# Editing a minibinder against a RimI-like acetylase

The binder covered the N-terminal strand of its target, a ribosomal protein S18 acetylase RimI-like enzyme from Flavobacteriaceae, along with a nearby loop and one face of a helix. All structures and binding effects described here were computed, not measured, and may be mistaken.

Target sequence: MKSIKNITAEETYSIRKEVLRKGIDLPYEFNGDFDKDTFHLGAYKNGELVGVVSFMRVKCDSLKGNQYQLRGMATLSKARGLGFGRLLINTATNELKKKEVDFIWCNAREVALKFYENNGFKILGDSFEIDKVGTHFKMYKNLNL

Starting binder, 71 residues: QYSKMMQALTDPVKSGGLLLAVFDTKEDIKEFEEFLKQLKESDDEDDQEVLELIKKHLKSGKIQVIDPDNQ

The two are predicted to dock like this:
């Protein structure tokens, strides 16, 4: 059984640390984790937490309307290729549509471009470098399509 | 008591904040169907309350059963 739940910011920390911060001296606690409009989703395999993502009401200057930033998308290696990332995005999309949100945007690592493109995201602008974490692309998904 | 998978679905504490549950493997579908049969045959009032909750979630789409052979 696969399931998606609302979770707390603290419940994201273990997977963020293992997947996004392994060997990287950067925080796994994000600014905005406890903001009123922030929410976090967990993906569970048979009741075990195996993936996380967070959504924060943060604007990208290049987009208009209501927006959420996607942050901290991470799935444990043992749960890769089973569709949890897509399930997290589809569930978040449905919840954000209920809130009349127009766009999701993110700073995607280069290795994740195909994943986000397959989930309805498009590249916005040129690549950029984030120190210690490498090449990124700003991407967005239009929720009104 | 219920299996670990069914406790994650039905236990009030473990199921809190549930947005979606998906049964999409032959093994998971079989376990779910066996569980539903046990609930339907049970005389336990708590089991009948769980059955009604599951029926509600199936109708709303919060619980989904997806045949892996019909993709």
């Amino acid at each position: 059984m696969k399931s998606i739940k609302n979770i707390t910011a603290e419940e994201t920390y273990s997977i963020r640390k293992e997947v996004l911060r392994k060997g990287i001296d950067l925080p796994y606690e994000f600014n905005g984790d406890f903001d009123k409009d922030t929410f976090h989703l967990g993906a569970y395999k048979n009741g075990e937490l195996v993936g996380v993502v967070s959504f924060m009401r943060v604007k990208c200057d290049s987009l208009k309307g209501n927006q959420y930033q996607l942050r901290g998308m991470a799935t444990l290696s043992k749960a890769r290729g089973l569709g949890f990332g897509r399930l997290l995005i589809n569930t978040a999309t449905n919840e954000l549509k209920k809130k009349e949100v127009d766009f999701i945007w993110c700073n995607a690592r280069e290795v994740a471009l195909k994943f986000y493109e397959n989930n309805g995201f498009k590249i916005l602008g040129d690549s950029f470098e984030i120190d210690k974490v490498g090449t990124h692309f700003k991407m967005y998904k239009n929720l009104n399509l | 008591q219920y299996s670990k998978m069914m406790q994650a679905l039905t236990d009030p504490v473990k199921s809190g904040g549930l947005l979606l549950a998906v049964f999409d493997t032959k093994e998971d579908i079989k376990e779910f169907e066996e569980f539903l049969k046990q609930l339907k045959e049970s005389d336990d009032e708590d089991d009948q309350e769980v059955l009604e909750l599951i029926k509600k979630h199936l109708k709303s789409g919060k619980i989904q059963v997806i045949d892996p052979d019909n993709q």

In the starting model, the binder's first strand lay alongside the target's. Backbone hydrogen bonds joined binder Gly17 to target Asn6, Leu19 and Leu20 to target Ile4, and Val22 to target Lys2. Binder Met5, Leu9, Ala21 and Phe23 surrounded target Met1.

Each variant was made from the working design, the best one so far, and compared with it. Edits always refer to binder residues.

## 1. Lys4Phe, Leu9Asn, Phe23Met and Asp24Ser

With these four edits, the binder was predicted to rank far below the starting design, and none was kept. No reliable binding arrangement emerged. Lys4, in the first helix, had only grazed target Asn46, but Leu9 and Phe23 had rested against target Met1, and Asp24 had formed a salt bridge with target Lys2. Hydrophobic cover and a charge pair were disturbed together, so no single edit could be blamed.

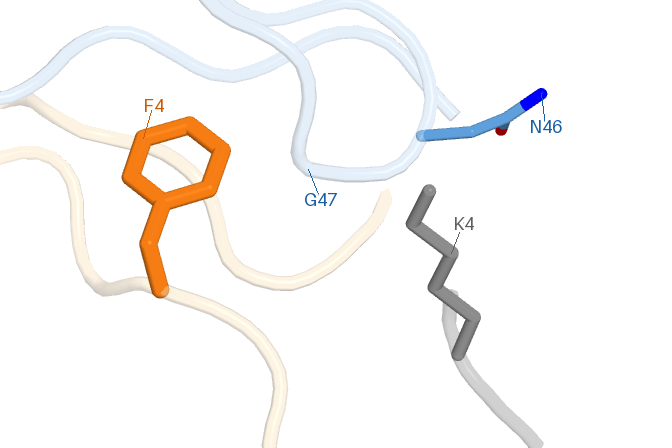
Lys4Phe near target Asn46 and Gly47, laid onto the earlier pose, with the old side chain gray, the new one orange and target residues blue. The close-ups each come from a single predicted structure, whose polar contacts are dashed; a bond that most other predictions lack is treated as absent in the text.

## 2. Asp28Asn

Asp28Asn greatly weakened predicted affinity and was dropped. Asp28, in the second helix, had hydrogen-bonded to the backbone of target Met1, and the variant could not be placed with confidence. Asparagine keeps the size of aspartate but loses its charge, which may have mattered to that bond in this design.

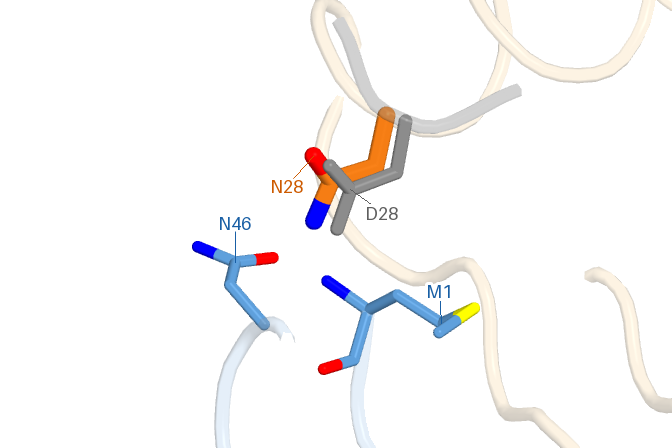
Asp28Asn beside target Met1 and Asn46.

## 3. Asp24Ser

The computed outcome of Asp24Ser alone was a large loss, so aspartate stayed. The model no longer settled on a dependable pose. Serine is short and neutral and cannot form the salt bridge that this loop residue had made with target Lys2, suggesting that the charge pair helped anchor the end of the strand.

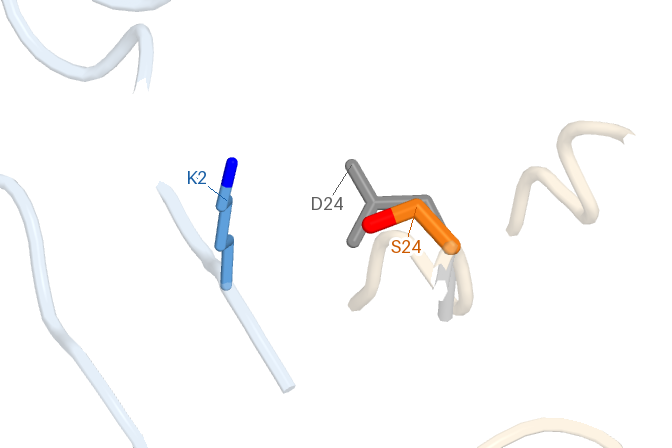
Asp24Ser next to target Lys2.

## 4. Gly17Ala, Leu19Phe, Val22Pro and Phe23Ala

When these edits were made, binding was expected to be much poorer, and the variant was discarded. Its position on the target was uncertain. Gly17, Leu19 and Val22 had all paired with the target's backbone, and proline lacks the amide hydrogen that such pairing uses. Phenylalanine also added bulk where Leu19 had met target Ile4, Asn6, Thr91 and Glu95, while alanine removed the ring beside target Met1. Any of these could have contributed.

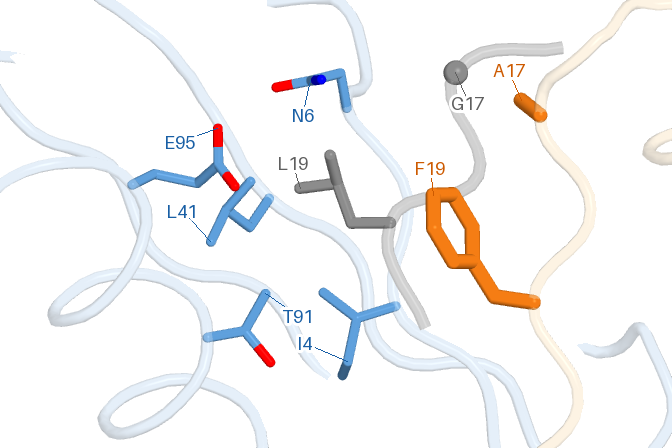
Leu19Phe and Gly17Ala, laid onto the earlier pose, with target Ile4, Asn6, Leu41, Thr91 and Glu95.

## 5. Gly16Glu, Leu19His, Val22Ile and Phe23Val

With this set, the binder ranked far below the working design in the prediction and was set aside. No convincing complex formed in the model. Histidine put a polar ring in Leu19's packing site, and valine offered target Met1 less surface than Phe23 had. Gly16, a flexible loop residue, had only brushed target Lys5 and Asn6, and Val22Ile enlarged a strand residue near target Leu87. Their effects could not be separated.

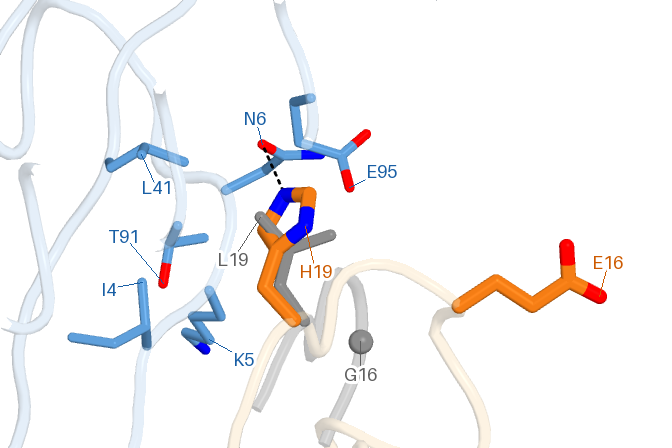
Leu19His and Gly16Glu with target Ile4, Lys5, Asn6, Leu41, Thr91 and Glu95.

## 6. Met5His, Ser15Trp, Ala21Tyr and Asp24Thr

These edits sharply reduced predicted affinity and were not carried forward. The variant had no trustworthy pose. Met5 and Ala21 had both touched target Met1, where a polar histidine or bulky tyrosine might fit badly, and tryptophan replaced a small serine at the fringe of target Lys5. Asp24Thr removed the charge facing target Lys2, which, judging from Asp24Ser, might have been enough by itself.

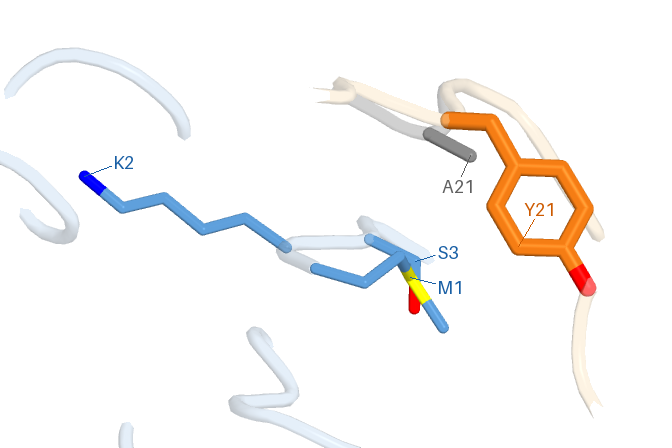
Ala21Tyr near target Met1, Lys2 and Ser3.

## 7. Leu18Met

The modelled result of Leu18Met was a steep loss, with no reliable placement, and leucine was retained. Leu18, in the loop leading into the strand, had made only glancing contact with target Ser3, Ile4 and Lys5. Those contacts did not explain so large an effect from another hydrophobic side chain.

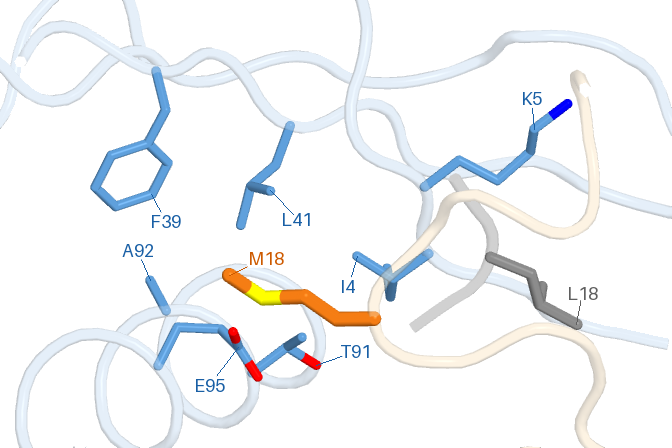
Leu18Met, laid onto the earlier pose, with target Ile4, Lys5, Phe39, Leu41, Thr91, Ala92 and Glu95.

## 8. Leu18His

If Leu18 became histidine, binding was likely to be far poorer, so this edit was also dropped. Again the pose was unresolved. Since both a flexible hydrophobic chain and a polar ring had failed here, leucine's particular shape may have supported the binder's own structure at the entrance to the strand.

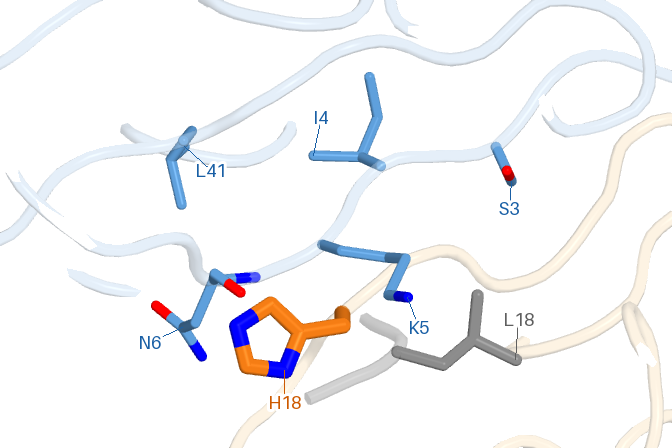
Leu18His with target Ser3, Ile4, Lys5, Asn6 and Leu41.

## 9. Gly17Thr

With Gly17Thr, the binder was predicted to rank above the working design, and it took that design's place. Threonine preserved the backbone hydrogen bond to target Asn6, and nearby binder Leu19 gained contact with target Lys5. Glycine is very flexible, whereas the branched threonine favors an extended backbone, so the edit plausibly steadied this end of the pairing.

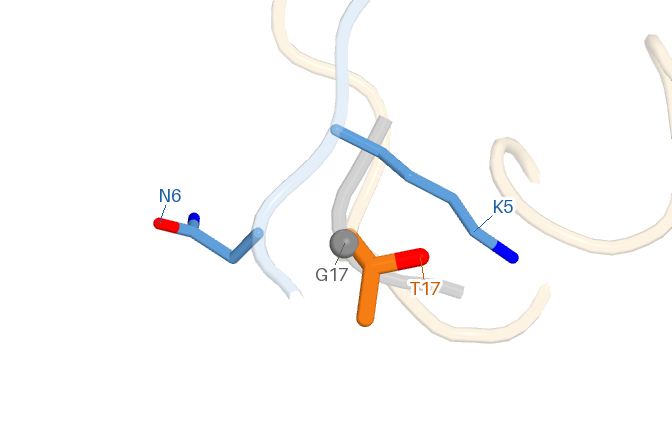
Gly17Thr beside target Lys5 and Asn6.

## 10. Gln48Lys

Gln48Lys improved predicted affinity and joined Thr17 in the working design. The position lay in the third helix, and neither glutamine nor lysine made lasting contact with the target. The added positive charge might have acted indirectly, but the contacts offered no explanation.

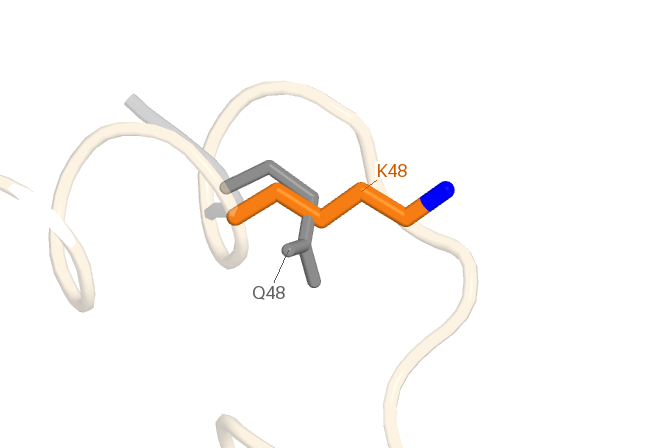
Gln48Lys, with no target residue close enough to draw.

## 11. Leu20Ile, Val22Thr, Phe23Ile and Asp28Asn

The predicted outcome of these edits was a loss, and the working design stood. The new strand residues kept their predecessors' contacts: Ile20 with target Ile4, Thr22 with target Lys2 and Ile23 with target Met1. However, Asn28 gave up the hydrogen bond to target Met1 and only skimmed that residue and target Asn46. Binder Asp24, though unedited, lost its salt bridge to target Lys2. These missing polar links may have accounted for the decline.

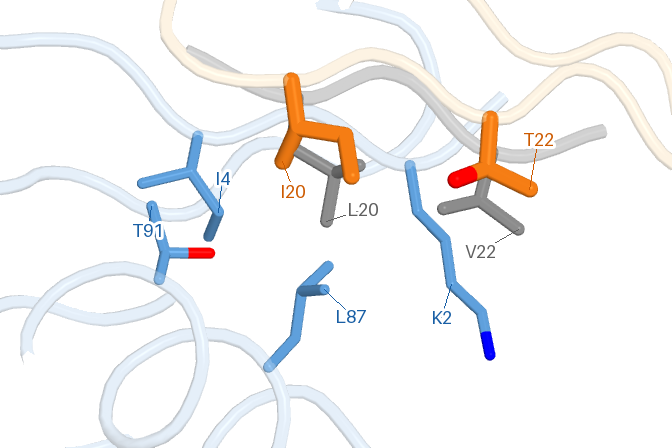
Leu20Ile and Val22Thr with target Lys2, Ile4, Leu87 and Thr91.

## 12. Lys37Glu

When Lys37Glu was made, expected binding was comparable, and the edit was not adopted. It reversed a charge in the second helix, where neither side chain engaged the target steadily, which fitted the lack of effect.

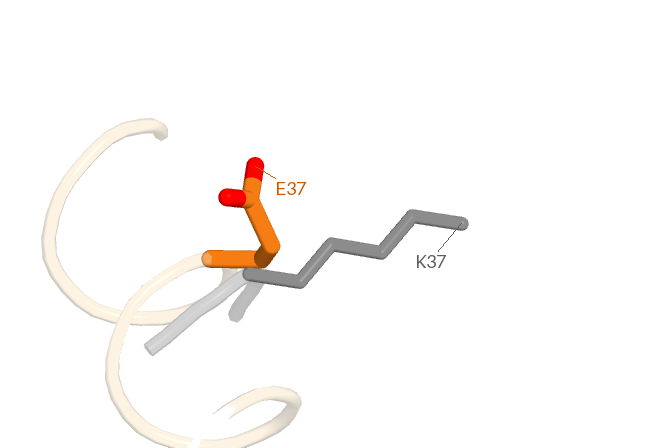
Lys37Glu, with no target residue near enough to show.

## 13. Pro12Phe

With Pro12Phe, the binder ranked higher in the prediction and became the working design. Pro12, in the first helix, had scarcely reached target Lys5. Phenylalanine settled against target Ser3, Lys5 and Tyr44, and binder Thr17 gained packing with target Asn6. An aromatic ring suits a tyrosine neighbor and the hydrocarbon stem of a lysine, so the gain probably came from covering this patch. Removing proline may also have steadied the helix.

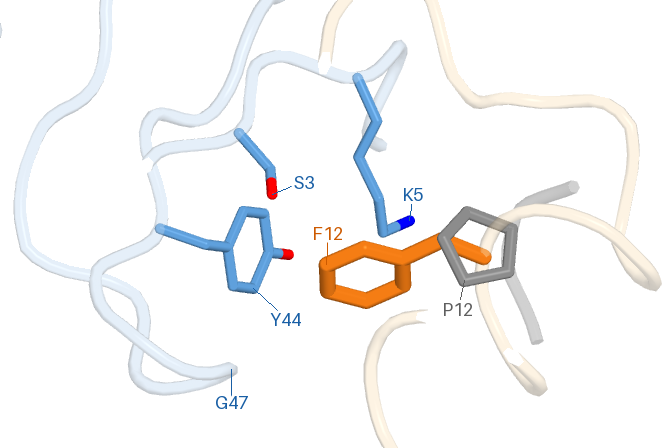
Pro12Phe with target Ser3, Lys5, Tyr44 and Gly47.

## 14. Glu52Lys

Glu52Lys left predicted affinity about as it was, and glutamate stayed. This third-helix position had no persistent target contact before or after. Its neutral result suggested that the benefit of Gln48Lys was not simply a reward for positive charge on that helix.

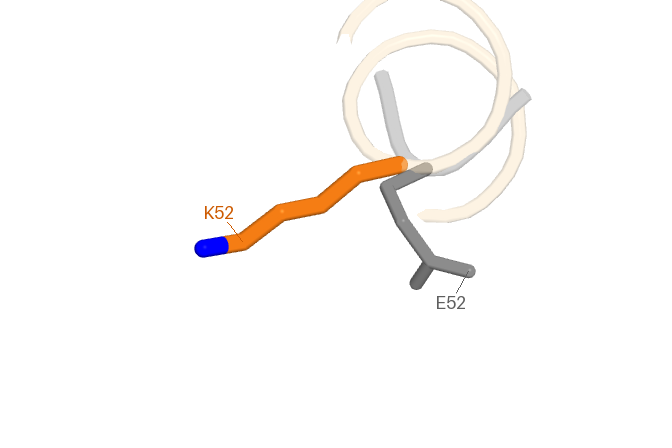
Glu52Lys, with no target residue within drawing range.

## 15. Thr10Ala, Asp28Asn, Lys55Glu and Asn70Lys

The computed outcome of these four edits was an improvement, and all were carried forward. Positions 10, 55 and 70 had no steady target contact in either form. Asn28 traded aspartate's bond to the backbone of target Met1 for a hydrogen bond to target Asn46, a natural partner because side-chain amides both donate and accept. Binder Thr17 gained packing with target Lys5, while Leu19 lost it with target Asn6.

Asp28Asn had fared badly alone in variant 2 and in company in variant 11. Its value therefore seemed to depend on the rest of the binder, and it could not be given sole credit here.

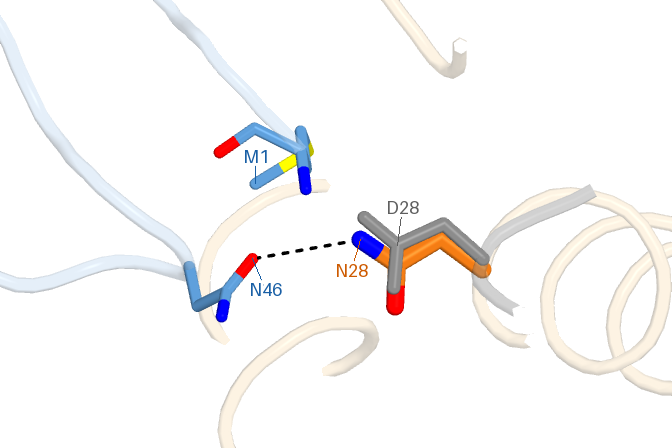
Asp28Asn with target Met1 and Asn46.

## 16. Phe23Tyr

If Phe23Tyr was introduced, binding was likely to be much poorer, so phenylalanine remained. The ring still lay against target Met1, but other contacts disappeared: binder Ala21 with target Met1, Phe12 with target Ser3, and Thr17 with target Lys5. Tyrosine adds only a hydroxyl, which perhaps fitted poorly in this hydrophobic cluster and shifted the binder along the interface.

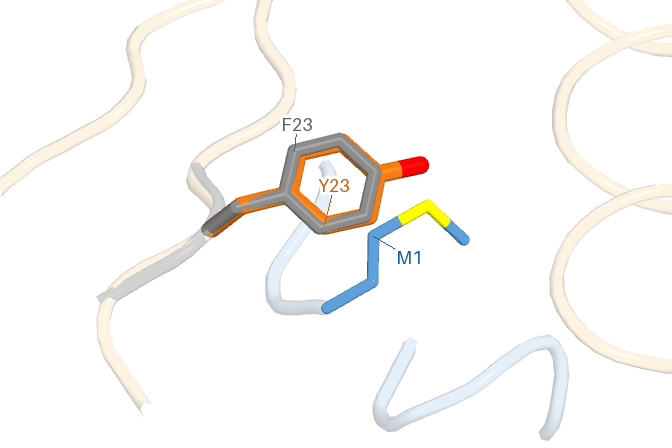
Phe23Tyr beside target Met1.

## 17. Leu20Val

With Leu20Val, the binder was predicted to rank alongside the working design, which kept its leucine. Valine, well suited to strands, preserved the backbone bond and packing with target Ile4 and also touched target Leu87. Binder Leu19 gained contact with target Ile4, while Thr17 lost its packing with target Lys5. The gains and losses apparently balanced.

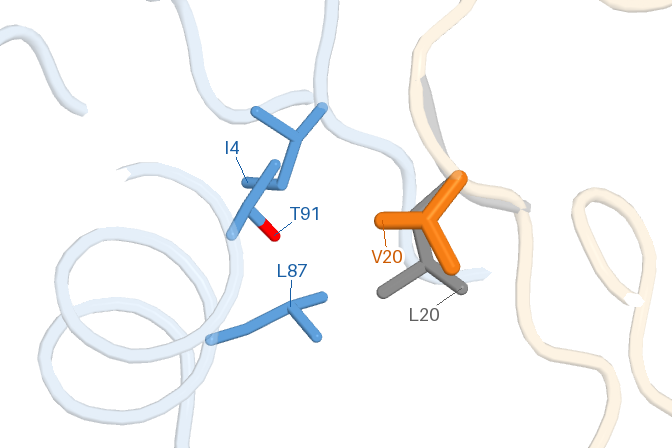
Leu20Val with target Ile4, Leu87 and Thr91.

## 18. Leu18Pro

Leu18Pro greatly lowered predicted affinity and was rejected. Proline still grazed target Ile4 and Lys5, but binder Thr17 lost its hydrogen bond and packing with target Lys5, and Phe12 parted from target Tyr44. New contacts from binder Ala8 to target Asn46 and from Leu19 to target Ile4 did not compensate. Taken with the methionine and histidine variants, this suggested that Leu18 helped position its neighbors.

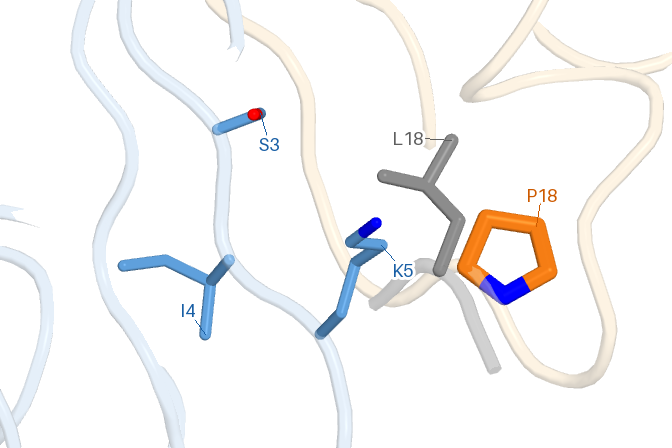
Leu18Pro with target Ser3, Ile4 and Lys5.

## 19. Phe12Glu, Leu19Glu, Phe23Tyr and Asn28Asp

The modelled result of these edits was a large loss, and none was retained. No dependable pose was found. Glutamates replaced the ring that had covered target Tyr44 and the leucine that had lain against target Lys5, Thr91 and Glu95, the last of which could repel another acid. Asn28Asp altered the partner of target Asn46, and Phe23Tyr had already been damaging alone. The blame could not be divided among them.

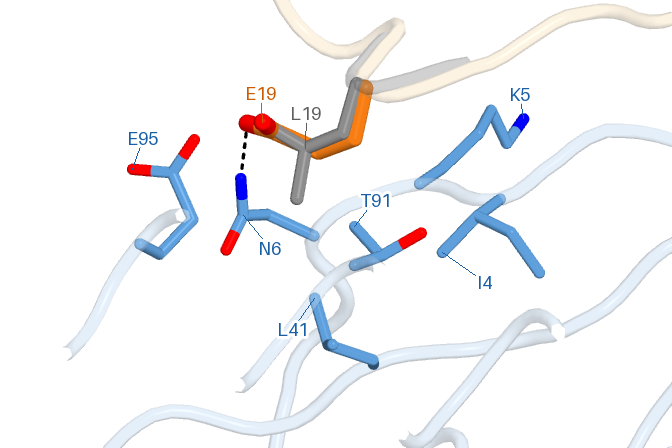
Leu19Glu with target Ile4, Lys5, Asn6, Leu41, Thr91 and Glu95.

## The final design

The best design overall was variant 15, carrying Thr10Ala, Pro12Phe, Gly17Thr, Asp28Asn, Gln48Lys, Lys55Glu and Asn70Lys. It was predicted to bind far better than the starting design, with a confidently modelled interface.

Final binder: QYSKMMQALADFVKSGTLLLAVFDTKENIKEFEEFLKQLKESDDEDDKEVLELIEKHLKSGKIQVIDPDKQ

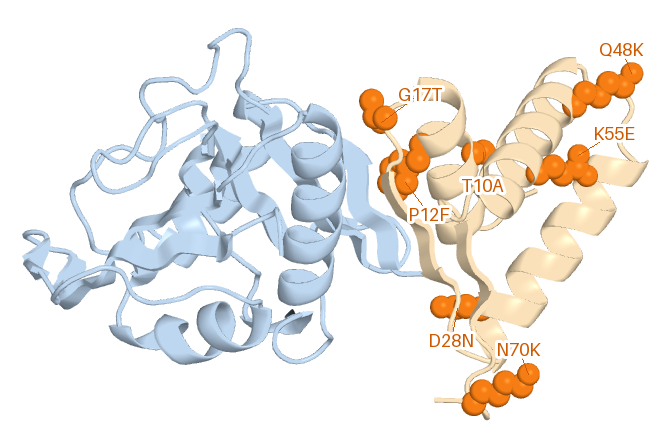
The final complex, with the target pale blue, the binder pale orange and side chains that differ from the start as orange spheres.

## What this target wants from a binder

The predictions favored a strand paired with the target's N-terminal strand through binder positions 17, 19, 20 and 22. Threonine suited position 17 better than glycine, and position 20 accepted leucine or valine. Leu19 packed against target Lys5, Thr91 and Glu95, and every variant replacing it fared badly, though always with other edits present.

Around that strand, the models favored hydrophobic cover for target Met1 from binder Met5, Leu9, Ala21 and Phe23, and an aromatic ring at position 12 against target Ser3, Lys5 and Tyr44. They favored an acidic Asp24 opposite target Lys2. Position 28 offered a hydrogen bond, with asparagine reaching target Asn46 in the final design but failing in earlier settings. Lysine at position 48 helped for reasons the contacts did not reveal.

The predictions argued against removing the charge at position 24, adding a hydroxyl to Phe23, or replacing Leu18, however light its contact with the target looked. Proline in the paired strand and an acid facing target Glu95 also appeared risky, although neither was tested alone.